The target is a polyketide cyclase from Pseudomonadota, possibly a single domain of it: MERFALARVALTAQTLQSRLGIAVLADCCASIDRVLWHDGAEGEIYCLWGQFLVRRACLRGGVRFALPECPNALAWTLTETADGGAVMIHCTIARVDPEPEFVESIETFVEDWRIGLERCFG

The starting design is a minibinder of 66 residues: SILARLIKRLKKTKKRLQALLAELLGSGASAEEIARVEADLRFVISMIESLKRFKKKREAEEAANQ

This is the structural model for those sequences.
Amino acid sequence: MERFALARVALTAQTLQSRLGIAVLADCCASIDRVLWHDGAEGEIYCLWGQFLVRRACLRGGVRFALPECPNALAWTLTETADGGAVMIHCTIARVDPEPEFVESIETFVEDWRIGLERCFG
Amino acid sequence: SILARLIKRLKKTKKRLQALLAELLGSGASAEEIARVEADLRFVISMIESLKRFKKKREAEEAANQ
Repeated sequence: MERFALARVALTAQTLQSRLGIAVLADCCASIDRVLWHDGAEGEIYCLWGQFLVRRACLRGGVRFALPECPNALAWTLTETADGGAVMIHCTIARVDPEPEFVESIETFVEDWRIGLERCFG
Repeated sequence: SILARLIKRLKKTKKRLQALLAELLGSGASAEEIARVEADLRFVISMIESLKRFKKKREAEEAANQ
């Protein structure tokens, strides 16, 4: 299952990679309450679904975050767009038919990322 | 509020999963099926607790801004 959103901010892949580290996750997404610790590539967050380890990797076009201990394999990417006028938010889970409440929480998470990116970089 | 609505629906889902787990245990269902329902129940419980904290935080922030 997956969800997409566009944040109307002009950020390059390089800027996403340099500025969107684990340390700023709570500032950029209202569904992330706090960062408990971080060391660049890894950390631990308290978010909409509870307390989870988080891993960060750079990818072509931006950054990827994943919750490796989440039973739904939740992950999201923030990537530049071809026209350069927006950032693509893409969230995925490894479930075919998730509960409707979980789907709604994913939609909330993605919308909170859209709002947060526009607030922080807009 | 969207958080209050989610909590309410998740409490219903929690009750359904608890009833399903009891049925599976009573019927001698496979260990794999029982484990899957147990994991889903734990995740829903975790999610309800987290959403309550987010709701409380947002209410406190609203009160502080009044």

The site has two main parts. Binder helix 1 lies along an acidic stretch of the target formed by E99, E101 and E104. Helix 2 covers a largely hydrophobic patch around target Y46, L48, W49, F52 and F102, with charged partners D33, R95 and D112 nearby.

All structures and outcomes here come from computed models of the complex, and none is measured. Each round makes one edit to the incumbent, the best design so far, and compares the two.

What happens with F54M, where the helix 2 phenylalanine rests against target S31, I32, D33, Y46, C47 and L48? Predicted affinity decreases sharply, and the incumbent stays. The variant has no reliable modelled position on the target. A flexible methionine probably cannot cover this broad surface as a flat ring does.

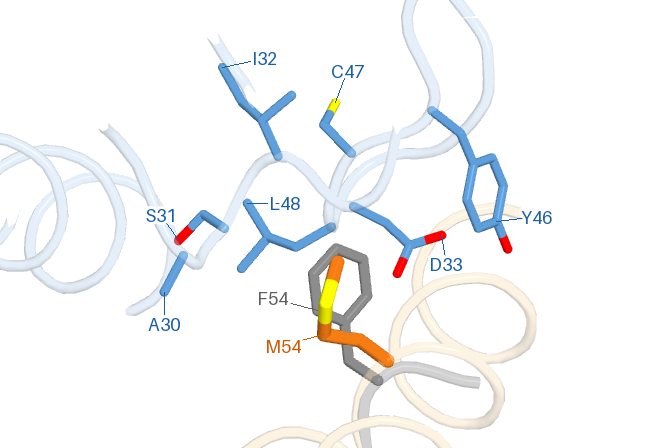
F54M is shown among target A30 to D33 and Y46 to L48, with the old side chain gray, the new one orange and target residues blue. Only one of the repeated predictions is pictured each time, with dashes for its possible hydrogen bonds; a bond that most other predictions lack is treated as absent in the text.

How does R58Y fare, given that this helix 2 arginine forms a salt bridge with target D112? It underperforms in silico by a wide margin, so R58 remains. The complex becomes uncertain, plausibly because a neutral tyrosine cannot replace the charge pairing with aspartate.

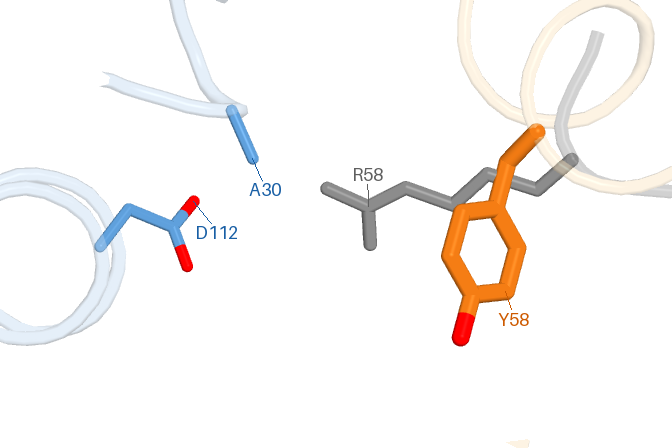
R58Y is overlaid on the incumbent's pose beside target A30 and D112.

Binder M47, on helix 2, nestles against target W49 and F102, so what does M47F do? The variant is predicted to bind worse and is set aside. Its placement is unresolved, but a rigid ring may fit between these aromatic neighbours less easily than a pliable methionine.

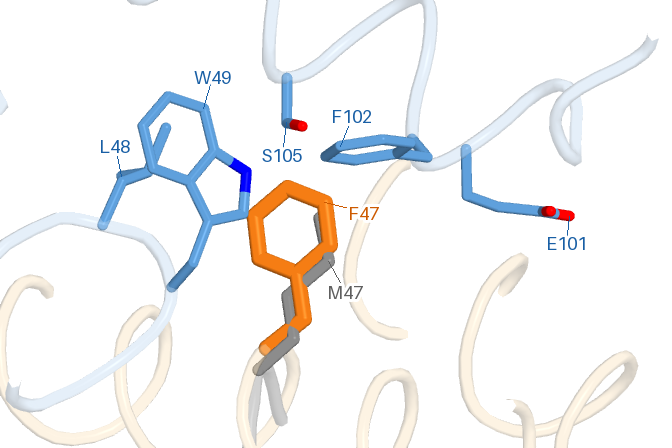
M47F is laid onto the incumbent's pose near target L48, W49, E101, F102 and S105.

What follows from R53L, at a helix 2 position where arginine lies against target Y46? Predicted affinity is much lower, and the edit is dropped. No dependable binding arrangement emerges. Leucine is shorter and lacks arginine's flat end group, so it may meet the tyrosine ring poorly.

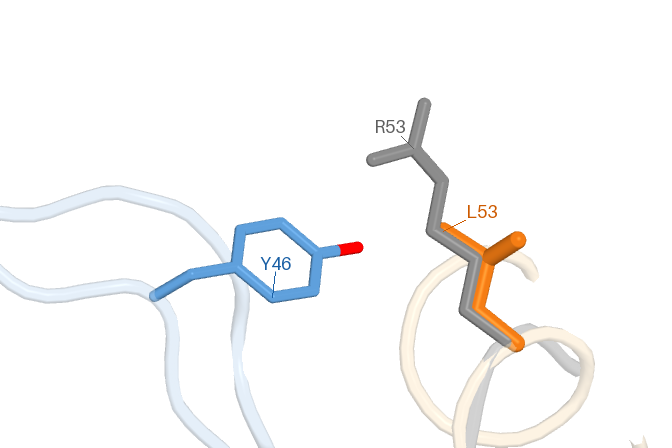
R53L appears next to target Y46, superimposed on the incumbent's pose.

On helix 1, R9 touches target E101 and forms a salt bridge with E104, so how does R9M compare? The modelled interface deteriorates badly, and R9 stays. New contacts cannot be assigned with confidence. Methionine keeps a long side chain but has no charge, which suggests that attraction to the glutamates matters here.

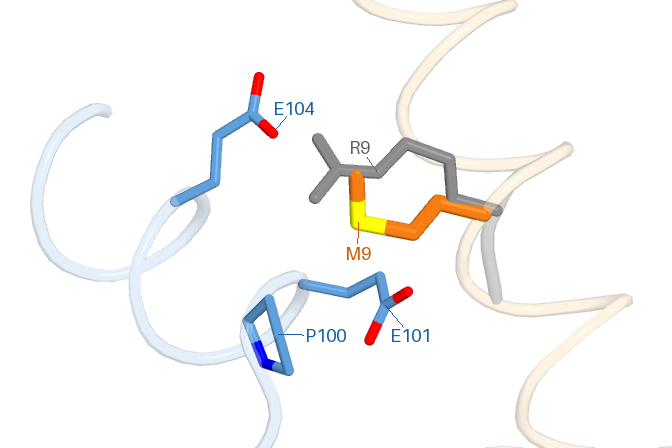
R9M is placed on the incumbent's pose with target P100, E101 and E104.

What is the effect of F43Y, where the helix 2 ring sits among target W49, F52, P71 and F102? Predicted affinity decreases steeply, leaving the incumbent in place. The model finds no convincing fit. Tyrosine adds only a hydroxyl, but that polar group may be crowded or left without a hydrogen bond partner in such nonpolar surroundings.

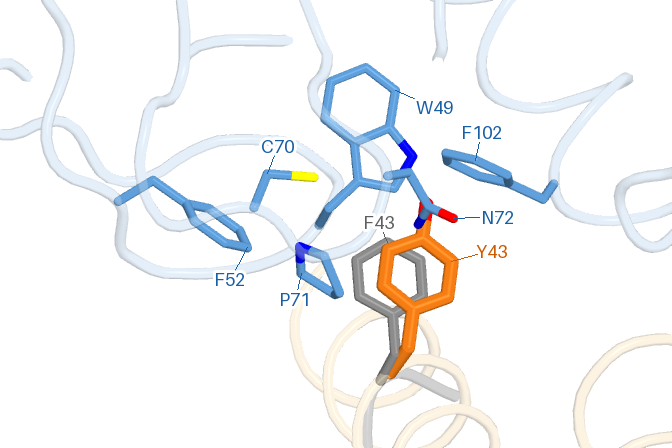
F43Y is overlaid on the incumbent's pose among target W49, F52, C70, P71, N72 and F102.

Binder S46, on helix 2, makes a hydrogen bond to the backbone of target W49, so what comes of S46V? The variant is predicted to bind far worse and is discarded. Its contacts are uncertain. Valine has no hydroxyl to make that bond, and its branched shape could also crowd the target loop.

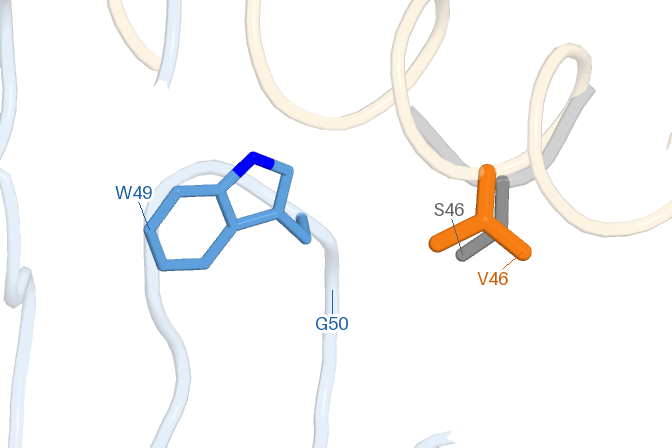
S46V is set on the incumbent's pose beside target W49 and G50.

How does the design respond to D40E, which lengthens the helix 2 side chain that forms a salt bridge with target R95? Predicted affinity is lower, and D40 is retained. The variant cannot be placed reliably. Since the charge is the same, the likely difficulty is glutamate's extra reach or flexibility.

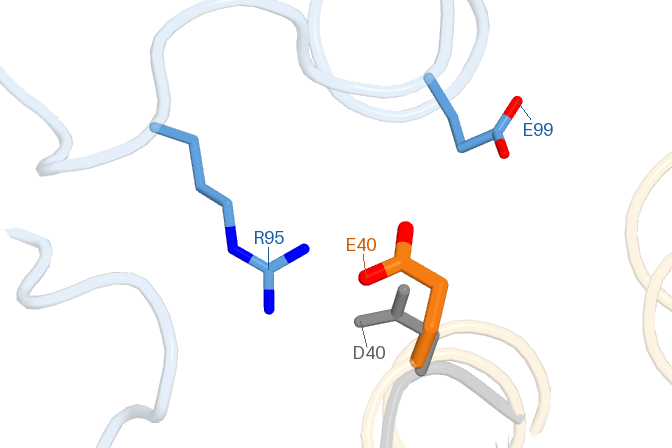
D40E is superimposed on the incumbent's pose near target R95 and E99.

What about M47Y, again replacing the methionine that contacts target W49 and F102? It underperforms heavily in silico, so methionine stays. There is no trustworthy complex to inspect. Tyrosine may share phenylalanine's awkward shape at this position while adding a hydroxyl that is costly to bury.

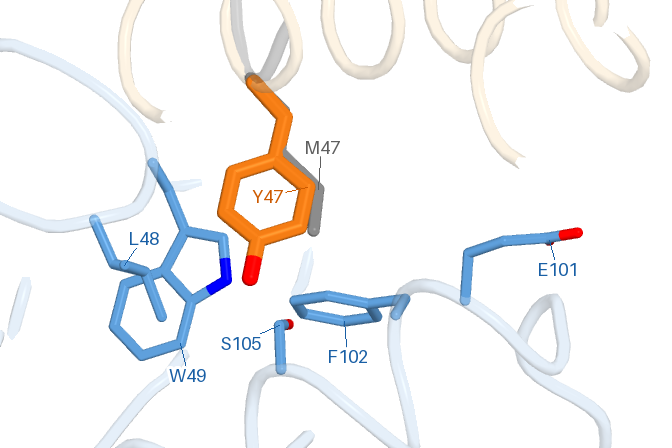
M47Y is laid onto the incumbent's pose among target L48, W49, E101, F102 and S105.

What does R9D do in place of the arginine that meets target E101 and pairs with E104? Predicted affinity is far lower, and the incumbent holds. The binding geometry is left unsettled. Aspartate would bring a negative charge toward the glutamates, and together with R9M this points to a need for positive charge.

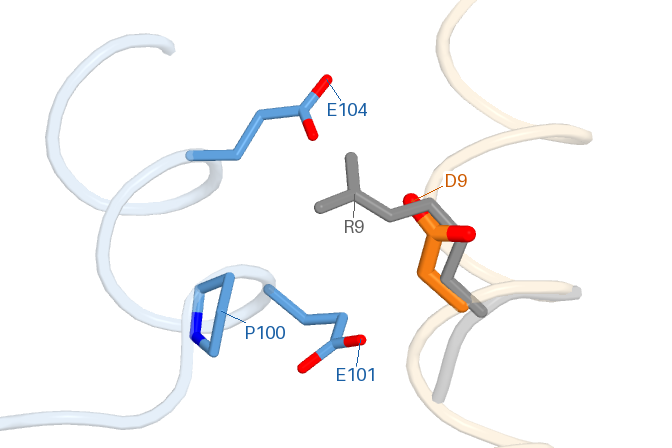
R9D is shown on the incumbent's pose alongside target P100, E101 and E104.

How does M47R fare, putting a long, charged side chain where methionine lies against target W49 and F102? The modelled interface deteriorates severely, and the edit is not kept. No clear docking results. Burying a charge is probably costly even with target glutamates nearby, and all three replacements suggest a space suited to a slim, nonpolar side chain.

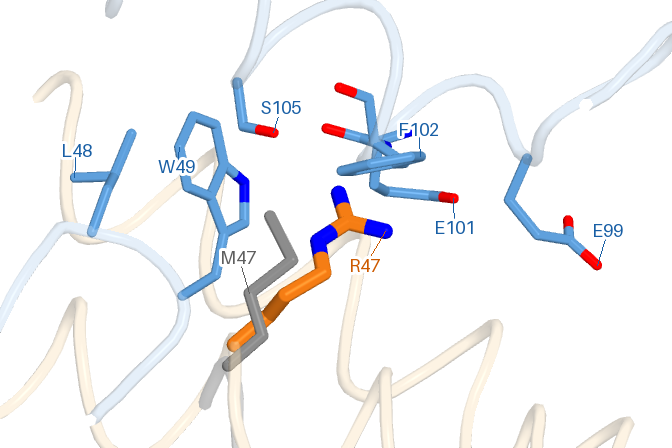
M47R is overlaid on the incumbent's pose with target L48, W49, E99, E101, F102 and S105.

Binder T13, on helix 1, forms a hydrogen bond with target E101, so what follows from T13R? The variant is predicted to bind worse, and T13 remains. The model gives no firm view of the arginine's contacts. Its charge suits the acidic surroundings, but a short hydrogen bonding group may fit the spacing better.

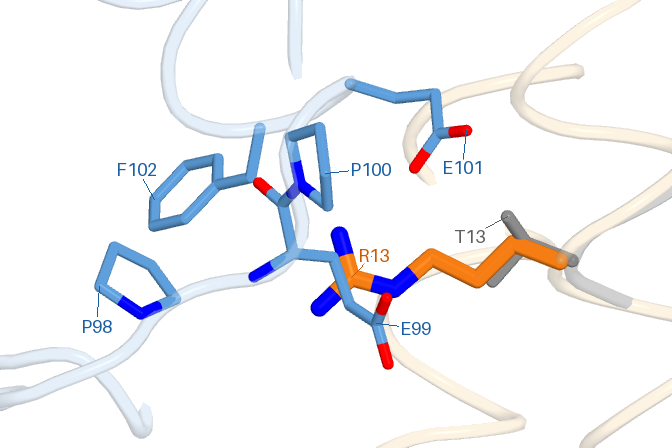
T13R is placed on the incumbent's pose beside target P98 to F102.

What happens with E49M, at a helix 2 glutamate that only grazes target Y46? Predicted affinity decreases greatly, so the incumbent is unchanged. The variant has no well-defined placement, and the faint original contact does not explain so large an effect.

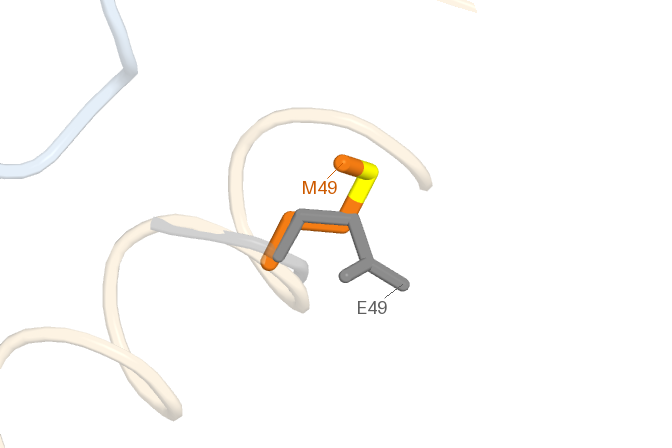
E49M is laid onto the incumbent's pose, with no target residue near enough to be drawn.

How does R5K compare, exchanging one positive side chain for another at a helix 1 salt bridge with target E104? It underperforms markedly in silico, and R5 stays. Its modelled arrangement is unreliable. Lysine may lack the reach or the broad hydrogen bonding head that arginine offers this glutamate.

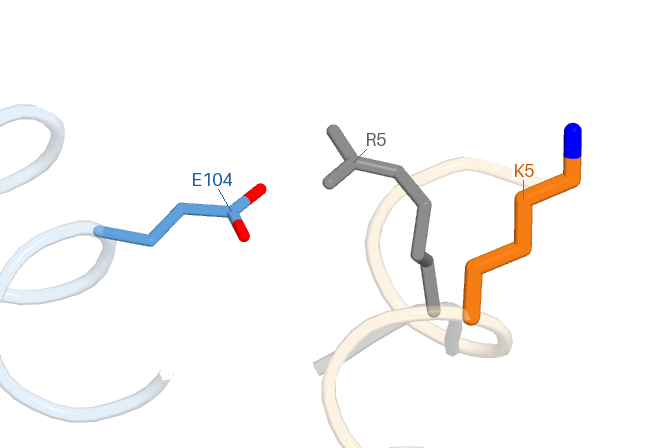
R5K is superimposed on the incumbent's pose next to target E104.

What comes of S50G, where the helix 2 serine touches target Y46 and W49 and hydrogen bonds to the backbone of C47 and L48? Predicted affinity increases, and this variant becomes the incumbent. The new glycine only brushes target C47, L48 and G50, while binder F43 gains contact with target C70. Glycine usually costs a helix some stability, and here it also gives up serine's bonds. Removing the side chain may let the helix settle closer to the target loop, outweighing those losses.

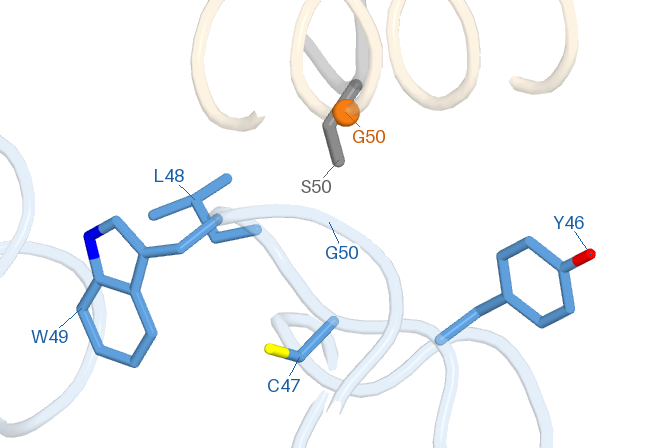
S50G is shown against target Y46, C47, L48, W49 and G50.

With S50G in place, what does R36E do to a helix 2 arginine that sits near the like charge of target R95? Predicted affinity is lower, so R36 is kept. The glutamate makes no lasting contact with the target, so reversing the charge yields no stable salt bridge. The contacts leave the decline itself unexplained.

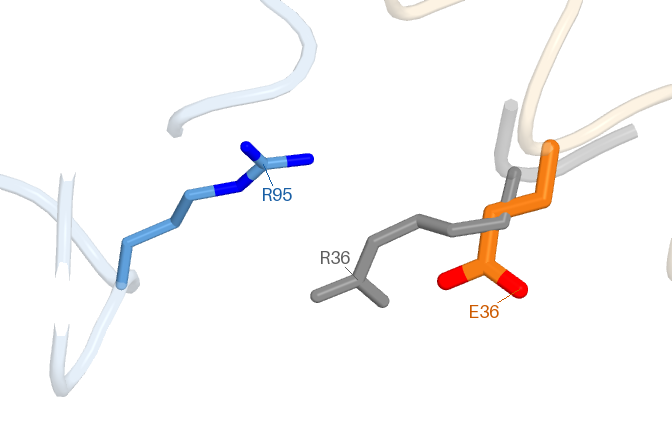
R36E is shown with target R95.

What is the effect of R53F, replacing the helix 2 arginine that leans on target Y46? The variant is predicted to bind far better and takes over as incumbent, carrying S50G with it. F53 rests against target D33 as well as Y46, and binder F54 gains packing against Y46 relative to the previous incumbent. Binder R9 loses a salt bridge with target E101.

A flat aromatic face probably suits this surface. Leucine's result suggests that hydrophobicity alone is insufficient, although R53L is tested without S50G, so the comparison is imperfect.

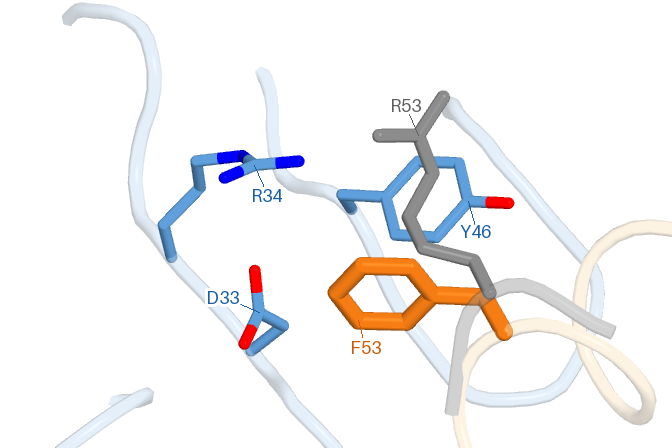
R53F is shown beside target D33, R34 and Y46.

How does L10S fare, at a helix 1 leucine that presses against target E101? It outperforms the incumbent in silico and is carried forward. Serine makes only glancing contact with E101, while binder M47 now reaches that glutamate. A smaller, polar neighbour may give the charged group more room and better access to water.

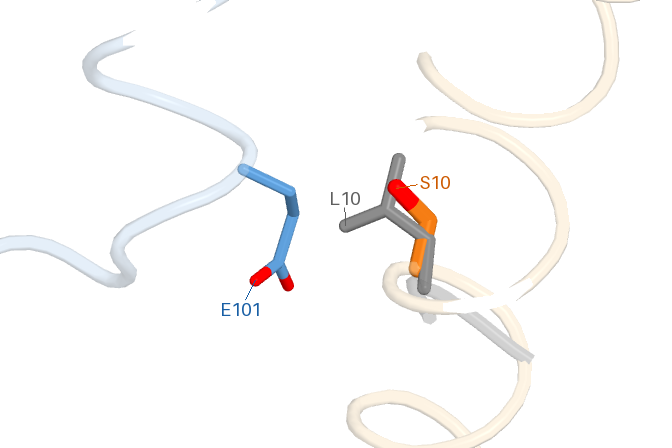
L10S is shown next to target E101.

The best design overall combines L10S, S50G and R53F: SILARLIKRSKKTKKRLQALLAELLGSGASAEEIARVEADLRFVISMIEGLKFFKKKREAEEAANQ

Its predicted affinity is far higher than that of the starting design, and its interface is modelled with confidence. The backbones of binder M47 and L51 form hydrogen bonds with the backbones of target W49 and L48, respectively, consistent with a close approach around the binder's glycine.

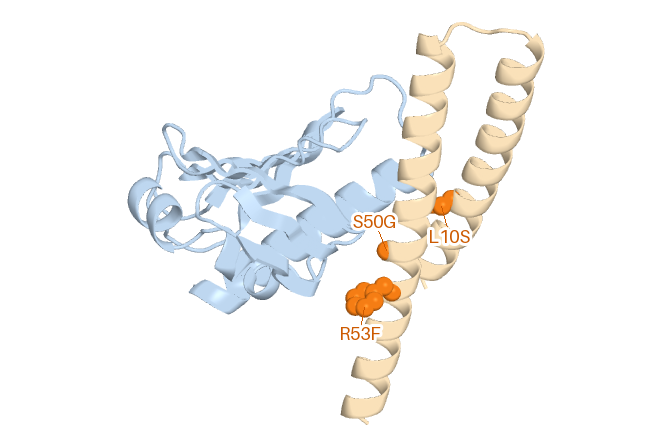
The whole final complex is shown with the target pale blue, the binder pale orange and the L10S, S50G and R53F edits as orange spheres.

Against this target, the predictions favor a closely fitted, mostly nonpolar face on helix 2. Binder F43 supplies an unsubstituted ring for the pocket around target W49, F52 and F102, with a flexible M47 beside it. Binder F53 and F54 cover the surface around target D33 and Y46, and L51 meets target L48. Near the target loop, small residues are preferred: a hydrogen bonding serine at binder position 46 and glycine at 50.

Around that core, the predictions favor polar partners of suitable length as well as charge. Binder D40 pairs with target R95, and binder R58 with target D112. On helix 1, R5 and R9 pair with target E104, T13 bonds to target E101, and serine is preferred to leucine at position 10. Binder R16 and K57 also form modelled salt bridges, with target E99 and D33, though neither is varied.

The predictions argue against rings or charge at binder position 47, a hydroxyl on the ring at 43, leucine at 53, methionine at 49 or 54, and removing the arginines at 9 or 58. Even conservative edits such as R5K and D40E lower predicted affinity, as do the charge-matching T13R and R36E, so a side chain's shape and reach deserve as much attention as its charge.